Nanobody variants against a Trichoderma NIPSNAP domain-containing protein

The starting design is a nanobody that sits against a helical stretch and the neighbouring loops of its target, a NIPSNAP domain-containing protein from Trichoderma. All structures and binding effects here are computed, and none has been tested experimentally.

Target sequence: MKFQTLAPVLSSTVAIFTHAATAQKTICAGTTGEWFSMAVYPQIHNATYDSTFDMGYYSQQQMPWIYSLFKPFGMTGYTITTLGLDAPYSTLTLMYFPTAEQFEEALAAHGDEIFARVPLFSSEYPPHYIGQVYNITV

Starting design: EVQLVESGGGLVQPGRSLTLSCAASGFTVDNYQLGWYRQAPGKQRELVAAIFGKFIVYADSVKGRFTISRDNAKNSIYLQMNSLRPEDTALYYCAAHDMDSDTNPYWGQGTQVTVSS

Numbering runs sequentially along each chain, without an antibody scheme. In the binder's CDR1, Gln33 hydrogen-bonds to target Tyr125 and the Ala116 backbone. In CDR2, Phe52 meets target Asp112, Phe55 covers Asp112 and Glu113, and Val57 rests against Arg117 and Leu120. In CDR3, His97 and Met99 touch target Tyr125, with Met99 also reaching Phe115. From the framework, Gln44 touches target Thr52, and Leu47 lies against Pro119 and Leu120.

1. What does p.Phe55Thr/p.Met99Glu do to the starting design? Prediction: Modelled binding is weaker. The variant has no reliable placement, so the cause must be inferred. Threonine offers less surface to the target helix, while glutamate replaces a nonpolar partner of target Phe115 and Tyr125 with a charge that nearby Asp112 may repel.

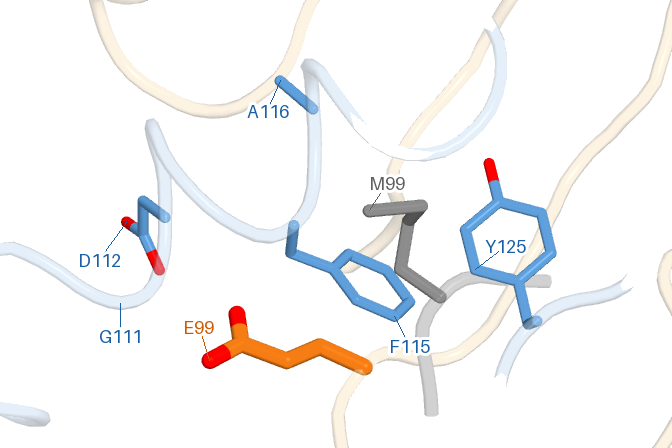
The p.Met99Glu site, with the old side chain gray, the new one orange, and target residues including Asp112, Phe115 and Tyr125 blue. Only one of the repeated predictions is pictured each time, with dashes for its possible hydrogen bonds; the text follows the consensus of the predictions, so the two can differ.

2. How does the aromatic set p.Phe52Trp/p.Ala59Trp/p.Met99Tyr fare? Prediction: It is far inferior by the score. No dependable complex emerges. All three side chains grow, including one at binder position 59, which had no steady target contact. Crowding is plausible, but no single mutation can be blamed.

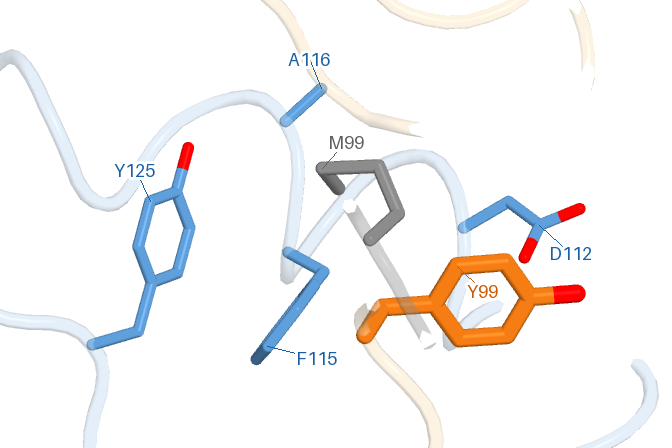
The p.Met99Tyr mutation beside target Asp112, Phe115, Ala116 and Tyr125.

3. What follows when p.Gln33Arg/p.His97Asp puts charges into CDR1 and CDR3? Prediction: Computed affinity is much lower. The binder's position becomes uncertain. Both original residues meet target Tyr125, and charged replacements may disrupt the glutamine's hydrogen bonds while being costly to shield from water.

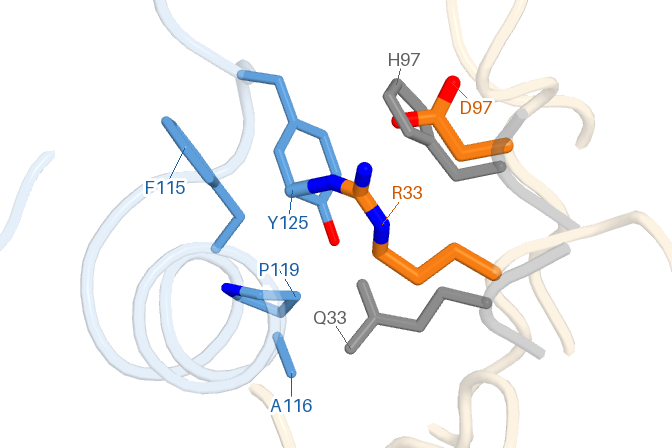
The p.Gln33Arg/p.His97Asp pair with target Phe115, Ala116, Pro119 and Tyr125.

4. What is the effect of p.Val57Arg in CDR2? Prediction: The mutation is predicted to be highly deleterious. Valine offers a compact nonpolar surface to target Arg117 and Leu120. A long cationic chain may crowd that spot and repel Arg117, although there is no trustworthy pose to confirm it.

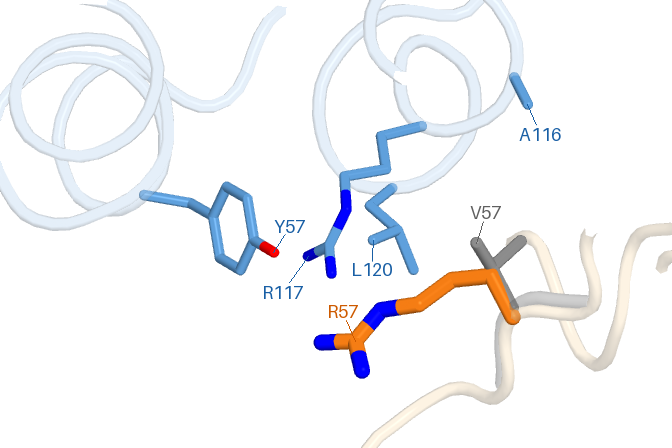
The p.Val57Arg variant laid onto the earlier design's pose, with target Tyr57, Ala116, Arg117 and Leu120.

5. How does p.Gln33Lys/p.Phe55Asn compare with the working design? Prediction: Modelled binding is much weaker. The variant cannot be placed with confidence. Lysine cannot accept a hydrogen bond as glutamine does, and asparagine lacks the broad face that covered target Asp112 and Glu113. Either loss could matter.

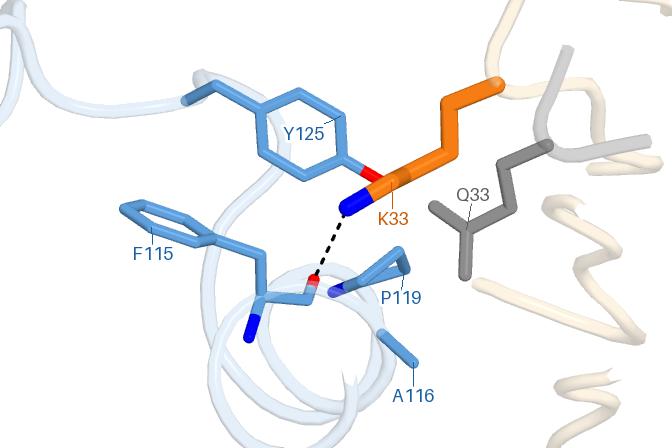
The p.Gln33Lys mutation among target Phe115, Ala116, Pro119 and Tyr125.

6. And what of p.Gln33Lys alone? Prediction: It is predicted to be very harmful. This mutation is enough to leave the binding geometry unresolved. The likely reason is that target Tyr125 and the Ala116 backbone suit a neutral amide able to both donate and accept hydrogen bonds.

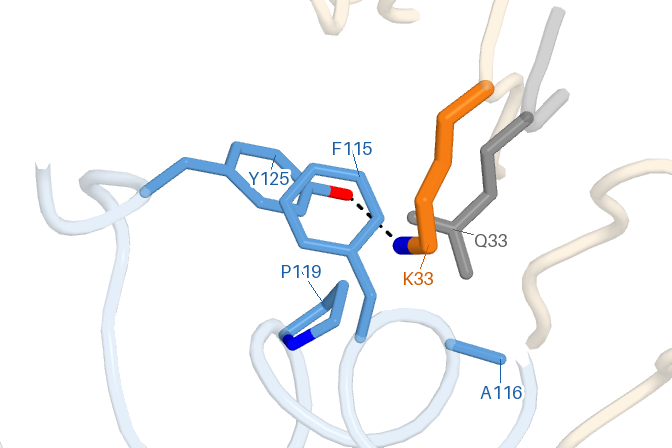
The single p.Gln33Lys mutation near target Ala116, Pro119 and Tyr125.

7. What happens when p.His97Phe exchanges one ring for another in CDR3? Prediction: Expected affinity is far lower. Histidine's simple contact with target Tyr125 does not explain so large an effect, and the variant yields no reliable pose. The smaller, polar ring may matter. The starting sequence remains the working design.

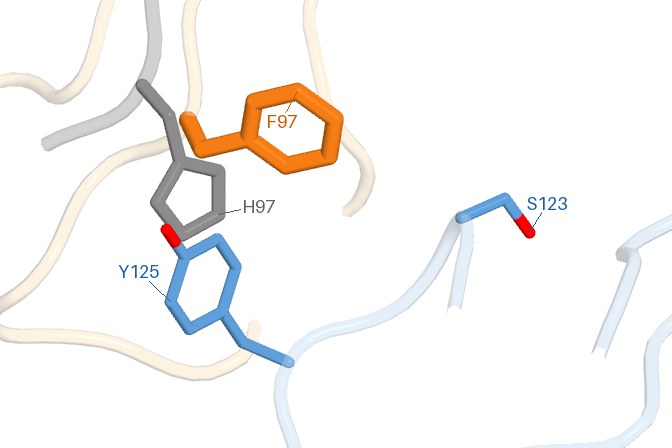
The p.His97Phe mutation with target Ser123 and Tyr125.

8. Where does p.Phe52Leu/p.Phe55Ile/p.Met99Arg rank? Prediction: It is far superior by the score and becomes the working design. Binder Arg99 gives up target Tyr125 but keeps Phe115 and forms a salt bridge with Asp112. Leu52 and Ile55 retain their predecessors' contacts, and both add target Ala116. Elsewhere, binder Gln33 gains target Phe115, binder Tyr37 reaches Pro119, and binder Val57 trades Arg117 for Ala116. Charge pairing and a closer fit to the helix may both contribute, but this round does not separate them.

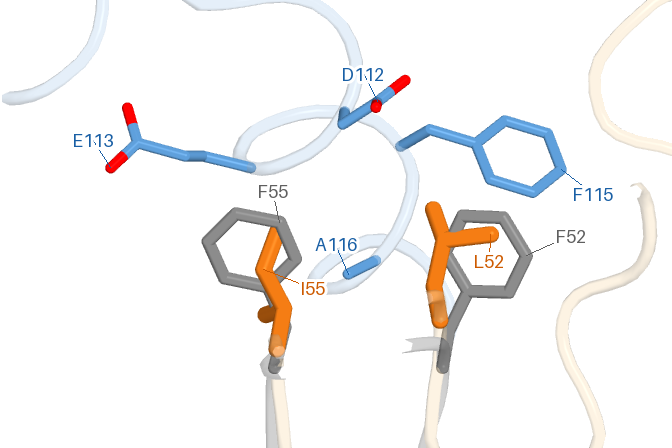
The p.Phe52Leu/p.Phe55Ile mutations beside target Asp112, Glu113, Phe115 and Ala116.

9. On this background, what does p.Leu52Tyr do? Prediction: Computed binding is much weaker. Tyrosine still touches target Asp112 but exchanges Ala116 for Phe115. Its hydroxyl may be hard to accommodate on this largely nonpolar patch, shifting the ring away from the alanine.

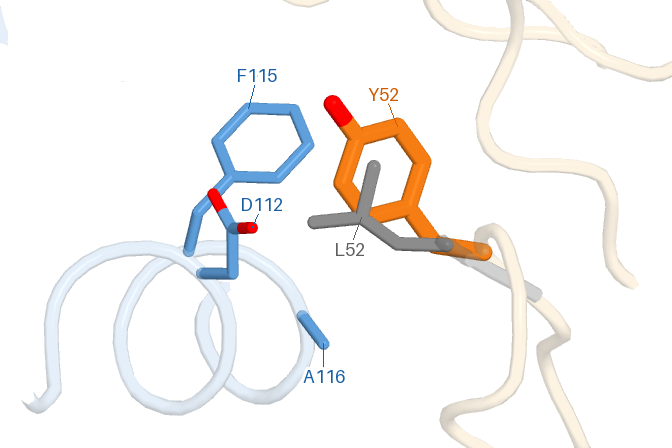
The p.Leu52Tyr mutation with target Asp112, Phe115 and Ala116.

10. How does the isomeric swap p.Leu52Ile turn out? Prediction: It is predicted to be strongly deleterious. Isoleucine keeps target Ala116 but loses Asp112. Binder Arg99 also stops packing against Asp112, though His97 gains target Phe115. Branching close to the backbone may keep isoleucine from spanning the helix surface as leucine does.

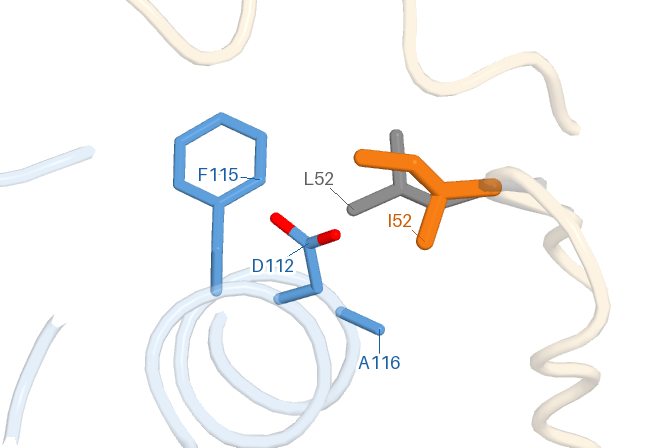
Target Asp112, Phe115 and Ala116 around p.Leu52Ile.

11. What comes of changing all three CDRs with p.Gln33Tyr/p.Ile55His/p.Arg99His? Prediction: Modelled affinity is far lower. No convincing arrangement is found. Tyrosine probably cannot reproduce the hydrogen bonds of binder Gln33, and a short, mostly neutral histidine at 99 is unlikely to preserve the salt bridge to target Asp112. His55 also alters packing against the helix, so the blame cannot be divided.

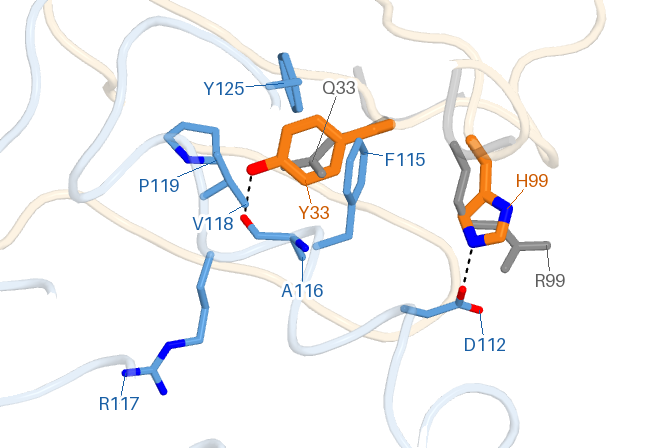
The p.Gln33Tyr/p.Arg99His mutations with target residues including Asp112, Phe115, Ala116 and Tyr125.

12. What is the result of p.Gly53Lys/p.Asp102Val, in CDR2 and CDR3? Prediction: The pair is predicted to be beneficial and joins the working design. Where glycine had no steady contact, Lys53 forms a salt bridge with target Asp112. Where aspartate only grazed target Pro127, Val102 lies against Phe115, Tyr125 and Pro127, rings that suit a nonpolar partner. Binder Leu52 adds target Phe115, and binder Val57 regains Arg117. Binder Arg99 loses packing against Asp112 but keeps its salt bridge and hydrogen-bonds to the target's Gly111 backbone. Either mutation, or both, could account for the gain.

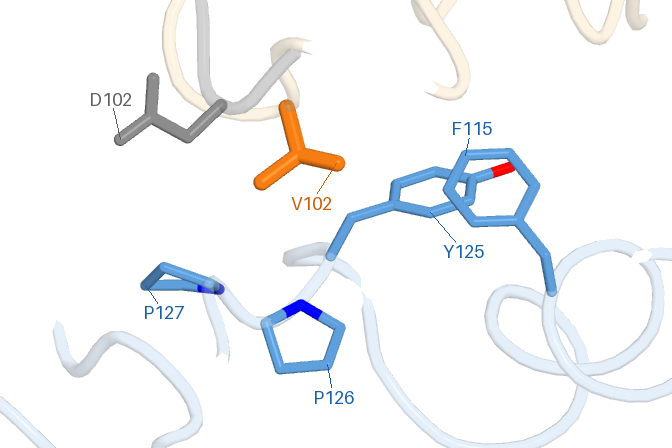
The p.Asp102Val mutation beside target Phe115, Tyr125, Pro126 and Pro127.

13. How does the working design respond to p.Val57Met/p.Arg99Thr? Prediction: Expected binding is far weaker. Met57 adds target Ala116 and Leu120, while binder Leu47 loses Leu120. Thr99 retains target Phe115 but makes neither the Asp112 salt bridge nor the Gly111 hydrogen bond. Those polar losses are a plausible cause, though methionine may also displace its neighbour.

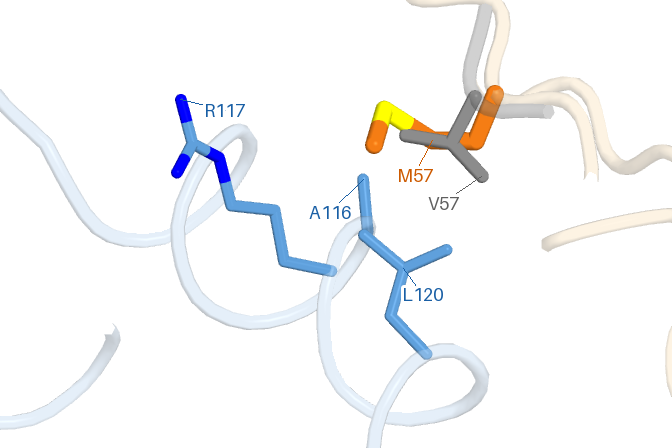
The p.Val57Met mutation with target Ala116, Arg117 and Leu120.

14. What does p.His97Phe/p.Asp98Gln/p.Val102Trp, entirely within CDR3, produce? Prediction: The variant is inferior by the score and is set aside. Phe97 still meets target Tyr125, and Gln98, like the aspartate, only brushes Phe115. Trp102 keeps target Tyr125 and Pro127 but trades Phe115 for Pro126. These contacts offer no clear explanation, although round 7 casts suspicion on Phe97.

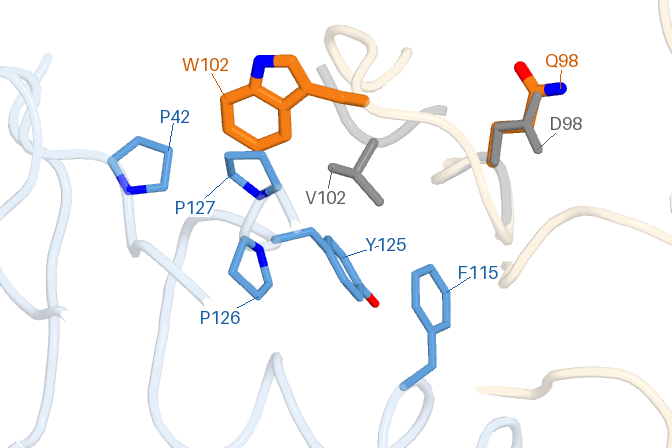
The p.Asp98Gln/p.Val102Trp mutations near target Phe115, Tyr125, Pro126 and Pro127.

15. What happens when p.Leu52Phe restores the starting residue at this position? Prediction: Computed affinity is higher, and the mutation is kept. Phenylalanine touches target Asp112, Phe115 and Ala116 just as leucine does, while binder Val102 loses Phe115, so the contacts alone do not explain the gain. A broader ring without tyrosine's hydroxyl may fill the space more fully.

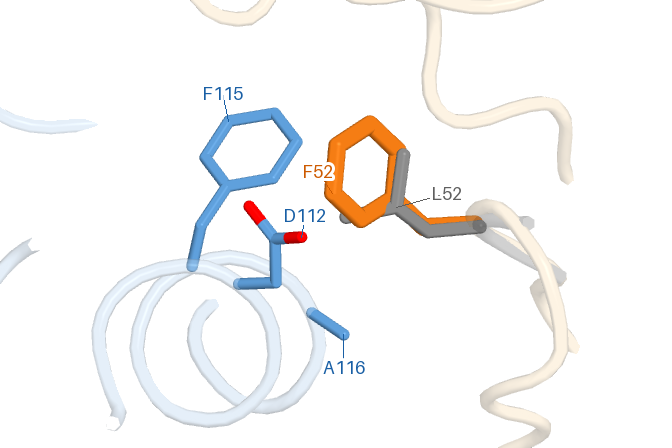
The p.Leu52Phe mutation against target Asp112, Phe115 and Ala116.

The best design overall carries p.Gly53Lys/p.Phe55Ile/p.Met99Arg/p.Asp102Val. It is far superior to the start by the score, and its interface is modelled with confidence.

Final design: EVQLVESGGGLVQPGRSLTLSCAASGFTVDNYQLGWYRQAPGKQRELVAAIFKKIIVYADSVKGRFTISRDNAKNSIYLQMNSLRPEDTALYYCAAHDRDSVTNPYWGQGTQVTVSS

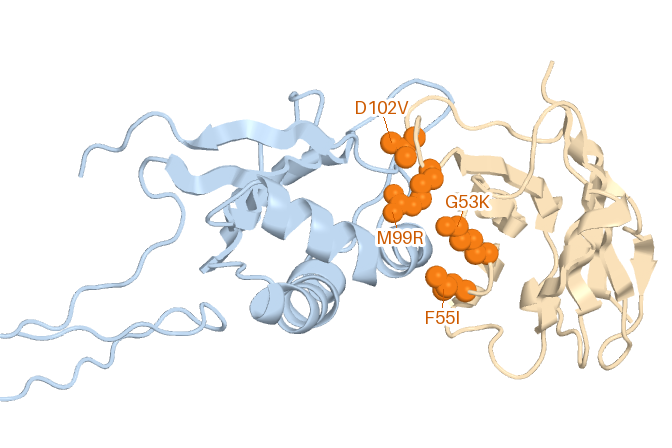
The whole final complex, with the target pale blue, the binder pale orange and the side chains that differ from the start as orange spheres.

The predictions favor a binder that pairs positive charge with target Asp112, here through Lys53 and Arg99, and covers the surrounding helix with nonpolar side chains: Phe52, Ile55, a compact Val57 and framework Leu47. They also favor Gln33 for its hydrogen bonds to target Ala116 and Tyr125, with His97 and a small nonpolar Val102 against that tyrosine. Support for the residues at binder positions 53, 55, 99 and 102 comes only from combined mutations.

The clearest things to avoid in the binder, each tested alone, are lysine at 33, arginine at 57, phenylalanine at 97, and tyrosine or isoleucine at 52. Positive charge appears to help where it can reach the target's aspartate, and added bulk only where its shape and polarity match the surface.